Student: The target is the ribonuclease VapC from Rhodospirillales, possibly just one domain of it. Its sequence is: MSVVIDASVTLAWLFPEEKDDAIDTLWDRIITEGAVAPALWSLEVTNALLMAERRRRVTADEVAGFISQLGRVDVTLVAPPLPADTHLIVMLARAHRLTIYDAAYLALAHSRDLPLASLDAELIAAAKAIRVPVLPA

The binder is an antibody Fv, numbered sequentially along each chain, and it starts as: VH: EVKLEESGGGLVQPGRSMKLSCVASGFEFSNYYMNWVRQSPEKGLEWIAQIKPKSLSYETYYSDSVKGRFTISRDDSKSSVYLQMKNLRSEDMGIYYCTWNNRGSTNWGQGTSVTVSS VL: DVVMTQTPLSLPVSLGDQASISCRSSQSLLEDDGNSRLHWYLQKPGQSPKLLIHRVSNRASGVPDRFSGSGSGTDFTLKISRVEAEDLGVYFCSQRGNIPITFGGGTKLELK

Co-folded model of the target and the binder:
């Protein structure tokens, strides 16, 4: 069964110094079974890679390599809802003091009855509050 | 259990060369960055160099204080990282540590002492 | 380069006291993934540094819960709720989000 992924858990997998056994185990599952994410995920991850380059942690060639690595994972991107269909996202953002962008991840996990894979503390807390399973546990 | 053991330090005259070694165990060495950090009374803890794993083309990074004089390298078959230090100066004196980290852990070796004295 | 400034340089305490150590960075450490790669180490006499706190507030394995970290942006704090003899030594903060990796100058926690 698929999982919803965000940028935090994706970057922890890509950067060797950011991962551990739990992240490796989760991504073995994701590579095999695929994942789901809001369409904004691709821009968030790519921007974070560019910022890491600007911080001198990686080179431009390494960024290209990470993007190629991500391109081999089966991630189903979900288009943003029409404005009239944003009620859940807005409700979650207000209730848990999330940005609309973070709330989109949680809303997707909730509406599809999927676990959320994240390392973002505020997003994890919100997911637990509405009983969305969080990975890694 | 992660273990890091540095060696190769000692007394060296200014302008001479020295090579430090660090042997690692307890983790998948070939998958991780490795760093050298030195400690001196004058400058405290100072990061020196980093080497990326093979998956990142063994890319290397250096502090400005050692760039052009020091070379970091690794041998994945021996789980070892090295620091070749050339044209040593008195300001290079200190204890040199190799370090490893993942998301929730950082390990430092015991350190090897480098004394630069005429 | 990101400059890390620690205060105080020396912190005399009695056992059982609460202790608080400040670390300030010359630029924001908050990254686009919501993380700040700010870490705390303890170096006991004659030993190498050991990790206490990673990414601002996460205790490393085996670190007692009397240690806590907090902060955001450029201002970070390490607190010890009740100082024990084993807590004495020099505390360092460090950032790893930018190359070069940089360290604070250290805070010596010592008995009065």
């Amino acid at each position: 069964m698929s999982v919803v992924i965000d940028a935090s858990v994706t970057l922890a997998w890509l950067f060797p110094e950011e991962k551990d056994d739990a992240i490796d185990t989760l991504w073995d599952r994701i590579i095999t079974e695929g994942a789901v994410a809001p369409a904004l995920w691709s821009l968030e991850v790519t921007n974070a890679l560019l910022m890491a380059e600007r911080r001198r942690r990686v080179t431009a060639d390494e960024v290209a390599g990470f993007i190629s690595q991500l391109g081999r994972v089966d991630v189903t991107l979900v288009a943003p809802p029409l404005p009239a269909d944003t009620h859940l996202i807005v409700m979650l953002a207000r209730a848990h003091r999330l940005t609309i962008y973070d709330a989109a991840y949680l809303a997707l996990a909730h509406s599809r009855d999927l676990p959320l894979a994240s390392l973002d503390a505020e997003l994890i807390a919100a997911a637990k509050a509405i009983r969305v399973p969080v990975l890694p546990a | 259990e992660v273990k890091l053991e540095e060696s190769g330090g000692g007394l060296v005259q200014p302008g001479r060369s020295m090579k430090l070694s660090c042997v690692a165990s307890g983790f998948e060495f070939s998958n991780y960055y490795m760093n050298w950090v030195r400690q001196s009374p004058e400058k405290g803890l100072e990061w020196i160099a980093q080497i990326k794993p093979k998956s990142l083309s063994y890319e290397t990074y250096y502090s400005d204080s050692v760039k052009g004089r020091f070379t970091i390298s690794r041998d994945d078959s021996k789980s070892s990282v090295y620091l070749q230090m050339k044209n040593l100066r008195s300001e290079d004196m200190g204890i040199y540590y190799c370090t490893w980290n993942n998301r929730g852990s950082t390990n430092w070796g015991q350190g090897t002492s480098v004394t630069v004295s005429s | 380069d990101v400059v890390m400034t620690q205060t105080p340089l020396s912190l005399p305490v009695s056992l059982g006291d609460q202790a608080s150590i400040s670390c300030r960075s010359s630029q924001s450490l908050l990254e686009d993934d919501g993380n700040s790669r700010l870490h705390w180490y303890l170096q006991k006499p004659g030993q190498s540094p050991k990790l206490l706190i990673h990414r601002v507030s996460n205790r490393a394995s085996g670190v007692p819960d009397r240690f806590s970290g907090s902060g955001s942006g450029t201002d970070f704090t390490l607190k010890i709720s009740r100082v024990e003899a084993e807590d004495l030594g020099v505390y360092f903060c460090s950032q790893r989000g930018n190359i070069p990796i940089t360290f604070g100058g250290g805070t010596k926690l010592e008995l009065k």

What is the site like?

Tutor: It has an acidic stretch, Glu17, Glu18 and Asp20, and a basic one, Arg55 to Arg57. Pro16 and Phe66 offer nonpolar surface, with Glu62 nearby. I mark binder residues VH or VL, and the rest belong to the target. All structures and binding effects here are computed, not measured.

Student: What does VH Asn102→Gly do?

Tutor: It is predicted to weaken binding greatly. The asparagine only grazes Glu17, Lys19 and Asp20, yet with glycine no reliable pose emerges. Glycine's flexibility may unsettle CDR-H3, where neighboring VH Arg103 makes backbone hydrogen bonds to Glu17 and Lys19. The starting design stays.

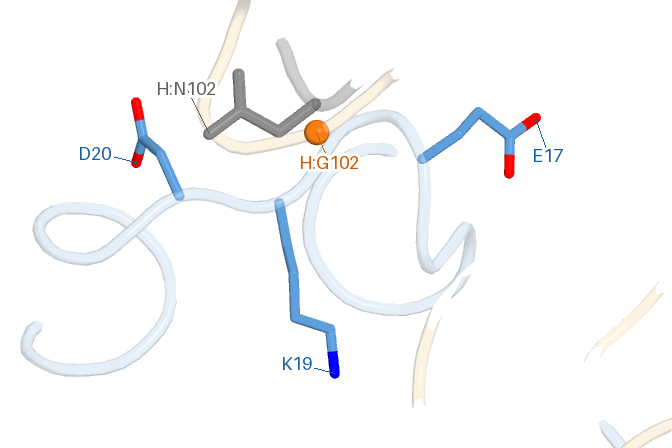
VH Asn102→Gly beside Glu17, Lys19 and Asp20, with the old side chain gray, the new orange and target residues blue. Only one of the repeated predictions is pictured each time, with dashes for its possible hydrogen bonds; only those that persist from model to model count as bonds in the text.

Student: And next door, VH Asn101→Lys?

Tutor: That is computed to be favorable, giving the best design so far. Asparagine hardly reaches Glu17, whereas lysine lies against it and hydrogen-bonds to its backbone. VH Arg103 also gains a bond to the Glu18 backbone. A long, positive side chain plausibly suits this acidic stretch.

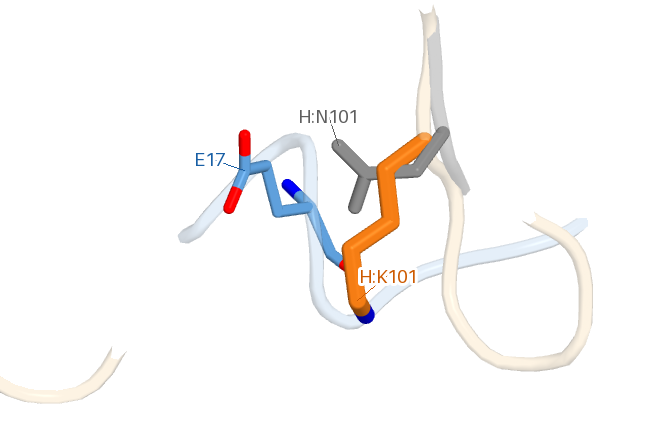
VH Asn101→Lys beside Glu17.

Student: What about VL Ile99→Leu, in CDR-L3?

Tutor: Predicted binding is about unchanged, so isoleucine stays. Both residues pair backbone to backbone with Arg55 and rest on Arg56. Leucine also touches Arg57, but VL Arg37 stops doing so, which may cancel the gain.

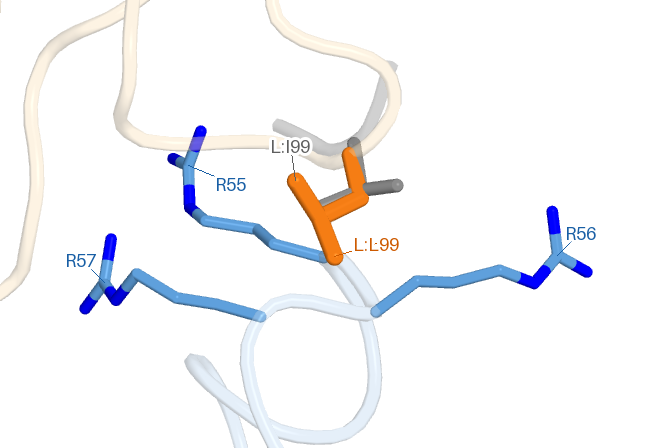
VL Ile99→Leu with Arg55, Arg56 and Arg57.

Student: How does VL Asn98→Asp fare?

Tutor: It is computed to be neutral and is not kept. Aspartate retains asparagine's contact with Arg55 and adds a salt bridge. Pairing charges means giving up some of their contact with water, which may offset the attraction.

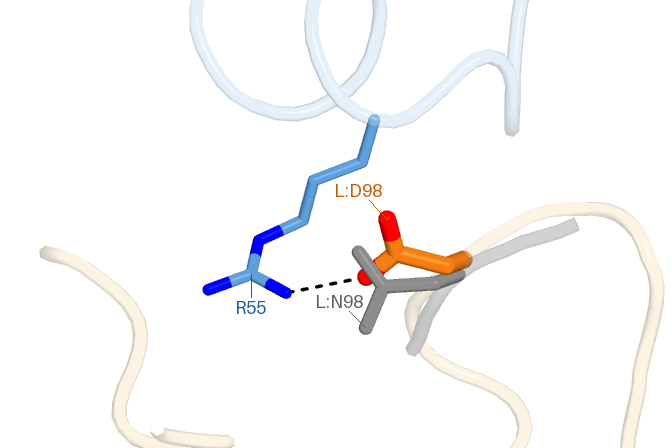
VL Asn98→Asp beside Arg55.

Student: Suppose VH Leu56→Ile, VL Asp32→Asn and VL Arg37→Gln come together?

Tutor: The combination is predicted to weaken binding and is dropped. In CDR-H2, VH Ile56 keeps Glu62 but loses leucine's contact with Phe66. VL Asn32 touches Ala48 as well as Met51. VL Gln37 removes a positive charge near Arg57, but trades the Glu18 salt bridge for a hydrogen bond. Either loss could matter, and this design cannot separate them.

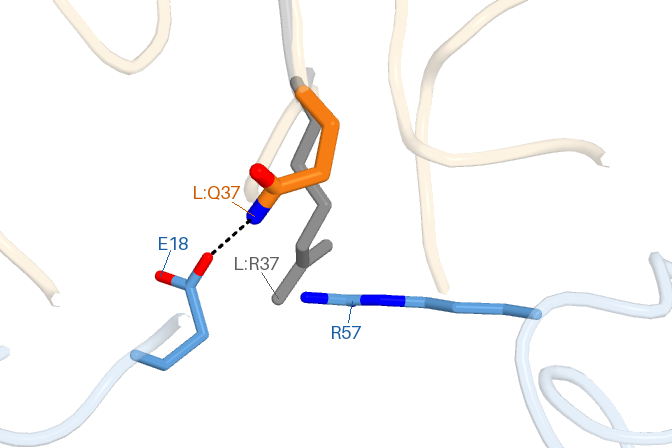
VL Arg37→Gln with Glu18 and Arg57.

Student: What about VH Tyr32→Phe and VH Tyr33→Asp, with VL Glu31→Asp?

Tutor: These are computed to be unfavorable, so none is kept. VH Phe32 stays on Pro16 and adds Lys19. VH Asp33, however, puts negative charge near Glu17, where tyrosine had packed. The shorter VL Asp31 keeps the salt bridge to Arg55 but loses the one to Arg57, and VH Lys101 loses its bond to the Glu17 backbone. Repulsion and reduced reach may both contribute.

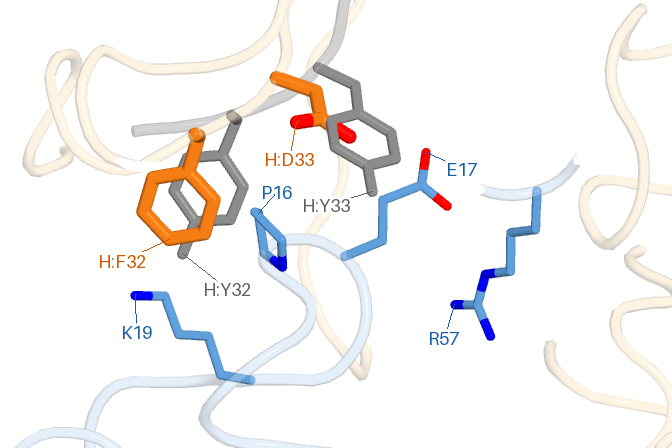
VH Tyr33→Asp and VH Tyr32→Phe with Pro16, Glu17, Lys19 and Arg57.

Student: And VH Tyr32→Ile, VH Lys52→Asp and VL Arg37→Asp?

Tutor: A large weakening of binding is predicted, and the design is set aside. It has no dependable pose, so only the old contacts guide us. VH Tyr32 sits on Pro16, while VH Lys52 and VL Arg37 form salt bridges with Glu62 and Glu18. Reversing both charges would probably turn two attractions into repulsions.

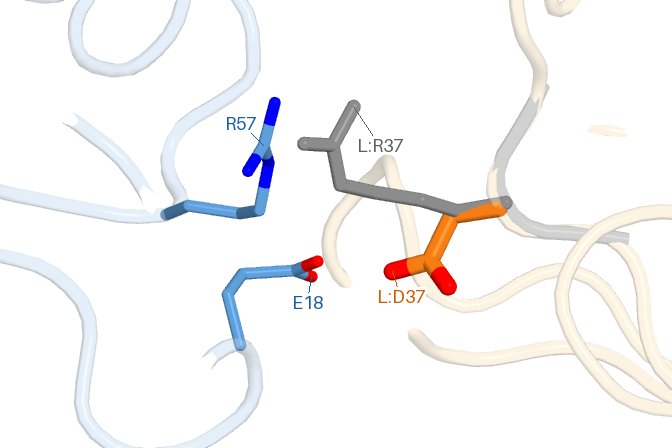
VL Arg37→Asp with Glu18 and Arg57, the variant overlaid on the earlier design's pose.

Student: Back in CDR-H3, what does VH Asn102→Arg do?

Tutor: It is computed to be unfavorable, and asparagine stays. Arginine replaces faint contacts with packing on Asp20 and a salt bridge to Asp21, but VH Arg103 loses its bond to the Glu18 backbone. Considering glycine too, I infer that this position matters more for the loop's shape than for its own contacts.

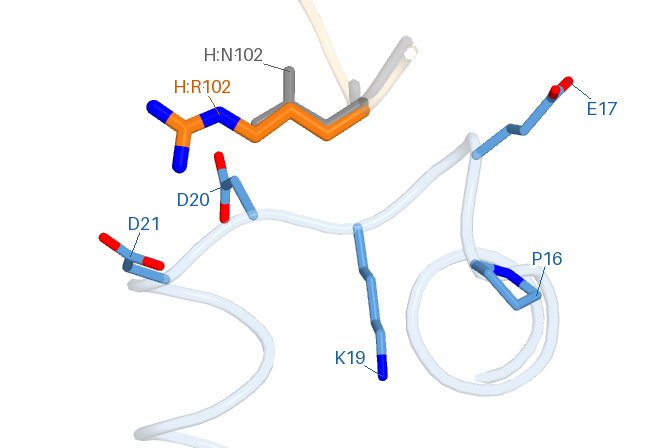
VH Asn102→Arg with Pro16, Glu17 and Lys19 to Asp21.

Student: How about VL Asp33→Gln, VL Gly97→Ser and VL Ile99→Met?

Tutor: Together they are predicted to strengthen binding, and this becomes the best design so far. VL Asp33 only brushes Leu11, while the longer, uncharged glutamine lies against Ala7 and Leu11. VL Ser97 preserves glycine's backbone bond to Arg57. VL Met99 keeps its predecessor's contacts with Arg55 and Arg56 and extends to Arg57. The binder's own VL Arg55 also gains a salt bridge to Glu18. Better packing is a plausible cause, though no single replacement can be credited.

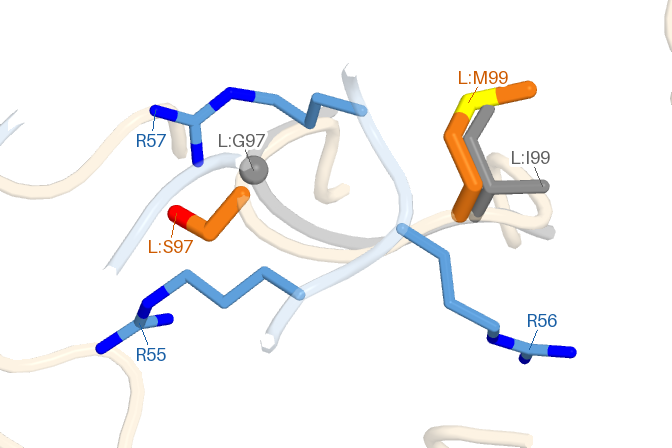
VL Ile99→Met and VL Gly97→Ser with the target's Arg55, Arg56 and Arg57.

Student: What happens with VH Arg103→His, VL Asp32→Tyr and VL Met99→Glu?

Tutor: They are computed to be strongly unfavorable and are discarded. No trustworthy pose remains. Beforehand, VH Arg103 lies along Glu18, Lys19, Asp20 and Leu119, VL Asp32 hydrogen-bonds to Asn47, and VL Met99 rests on Arg56 and Arg57. Histidine lacks arginine's reach and steady charge, tyrosine adds bulk, and glutamate removes nonpolar surface. Any of these could be responsible.

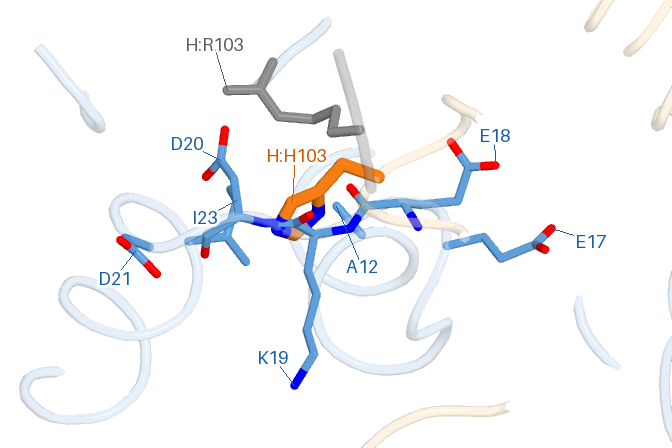
VH Arg103→His with Ala12, Glu17 to Asp21 and Ile23, the variant overlaid on the earlier design's pose.

Student: And VH Lys101→Trp?

Tutor: Binding is predicted to weaken, so lysine stays. Tryptophan still touches Glu17, but gives up the bond to its backbone and the salt bridge that lysine now makes with Glu18. VL Arg96 also loses its salt bridge to Glu17. As with asparagine, the comparison suggests that reach combined with positive charge is what counts here.

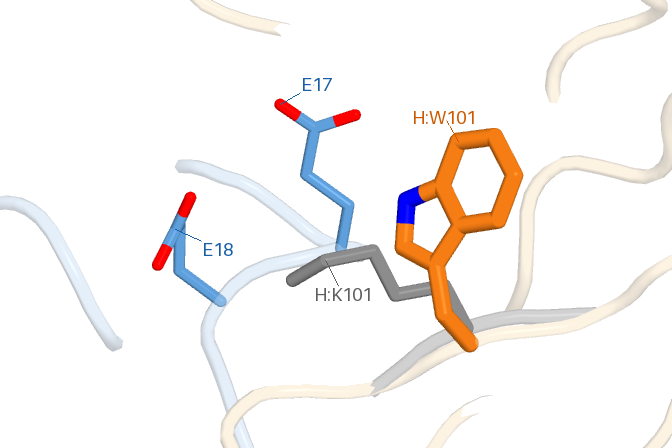
VH Lys101→Trp with Glu17 and Glu18.

Student: What about VL Arg96→Lys with VL Met99→Leu?

Tutor: The pair is predicted to weaken binding sharply and is not kept. Leucine preserves methionine's contacts with Arg55 to Arg57. VL Lys96 loses arginine's salt bridge to Glu17 and merely skims Arg57, while VH Lys101 no longer packs against Glu17. I suspect that arginine's broad, forked tip matters beyond its charge, although that replacement is never tested alone.

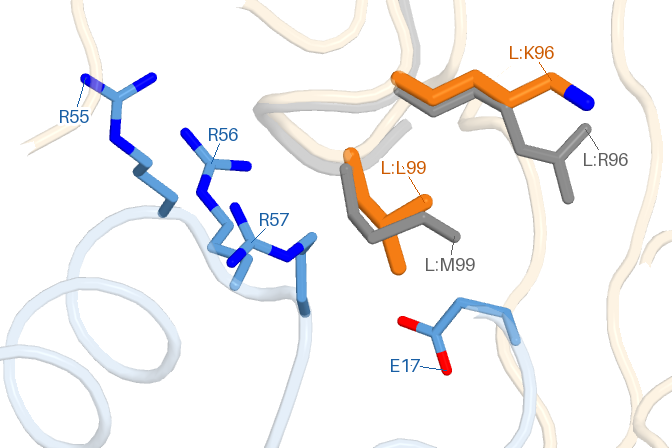
VL Met99→Leu and VL Arg96→Lys with Glu17 and Arg55 to Arg57.

Student: How do VH Asn35→Asp, VL Glu31→Lys and VL Asn98→Ile fare?

Tutor: The computed effect is strongly unfavorable, so the best design so far stands. VL Lys31 forfeits glutamate's salt bridge to Arg57 and brings positive charge toward Arg55. VH Asp35 loses asparagine's faint touch on Glu17, and VH Lys101 loses its bond to that residue's backbone. VL Ile98 still lies on Arg55. Mismatched charges may be the cause, despite new salt bridges elsewhere.

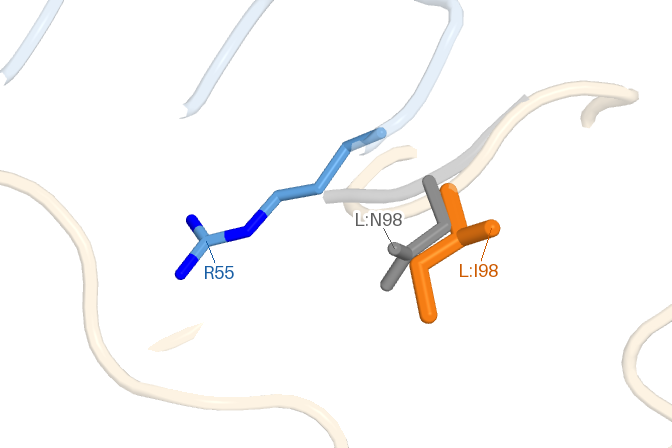
VL Asn98→Ile beside Arg55.

Student: And VH Leu56→Phe with VL Asn98→Tyr?

Tutor: These are predicted to strengthen binding, and both are carried forward. The partners stay the same: Pro16, Glu62 and Phe66 for VH Phe56, and Arg55 for VL Tyr98. VL Glu31 gains a salt bridge to Arg55. Aromatic rings may cover proline, phenylalanine and arginine's flat end more fully, but their separate contributions are unknown.

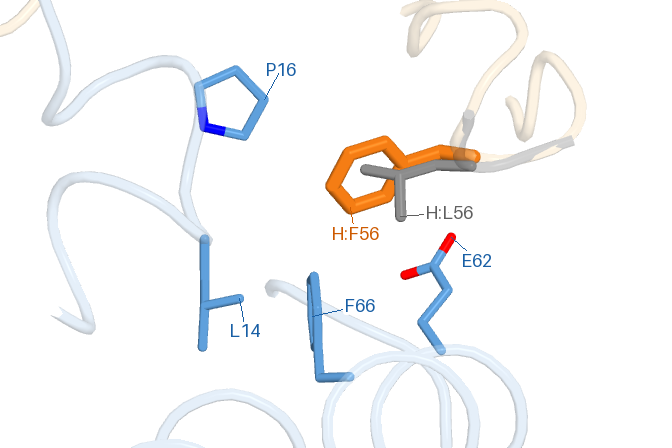
VH Leu56→Phe with Leu14, Pro16, Glu62 and Phe66.

Student: What does VL Pro100→His do?

Tutor: It is computed to be unfavorable, so proline stays. Proline only grazes Arg56, and histidine makes no lasting target contact. Neighboring VL Met99 loses a backbone bond to Arg56, which suggests that proline's rigidity holds CDR-L3 in position.

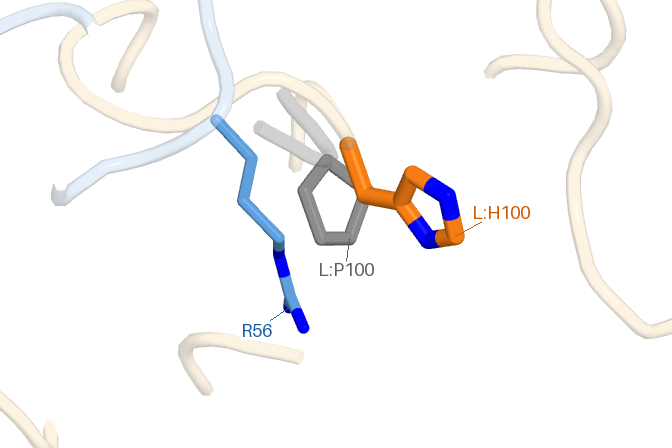
VL Pro100→His beside Arg56.

Student: Which design is best overall?

Tutor: The one carrying VH Leu56→Phe and Asn101→Lys, with VL Asp33→Gln, Gly97→Ser, Asn98→Tyr and Ile99→Met. It is predicted to bind far more strongly than the starting design, and its interface is modelled with confidence. Its sequence is: VH: EVKLEESGGGLVQPGRSMKLSCVASGFEFSNYYMNWVRQSPEKGLEWIAQIKPKSFSYETYYSDSVKGRFTISRDDSKSSVYLQMKNLRSEDMGIYYCTWKNRGSTNWGQGTSVTVSS VL: DVVMTQTPLSLPVSLGDQASISCRSSQSLLEDQGNSRLHWYLQKPGQSPKLLIHRVSNRASGVPDRFSGSGSGTDFTLKISRVEAEDLGVYFCSQRSYMPITFGGGTKLELK

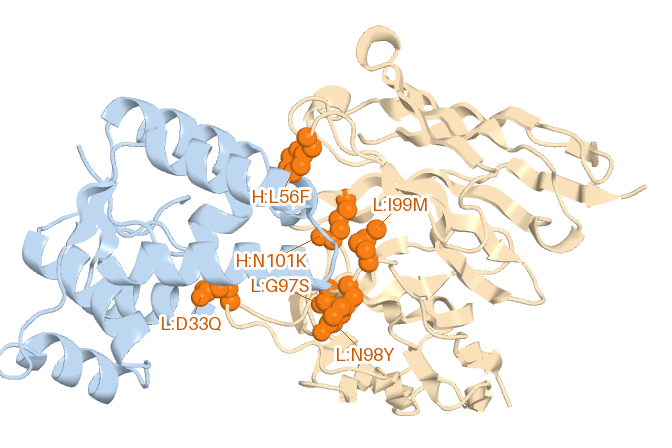
The whole final complex, with the target pale blue, the binder pale orange and side chains that differ from the start as orange spheres.

Student: So what does this target want from a binder?

Tutor: The predictions favor long, positive side chains facing the acidic stretch from Glu17 to Asp20: VH Lys101, VH Arg103, VL Arg37 and VL Arg96. VH Lys52 likewise pairs with Glu62. The target's Arg55 to Arg57 suit an acidic VL Glu31, backbone bonds from VL Ser97 and VL Met99, and packing from VL Tyr98 and VL Met99. Aromatic VH Tyr32, Tyr33 and Phe56 cover Pro16, with VH Phe56 also reaching Phe66, while uncharged VL Gln33 meets Ala7 and Leu11. Most of these preferences rest on combined replacements, and only VH Lys101 brings a predicted gain on its own.

The predictions argue against reversing paired charges, placing acids near Glu17, or disturbing VH Asn102 and VL Pro100, which may shape their loops despite hardly touching the target. They also show that an extra salt bridge need not help.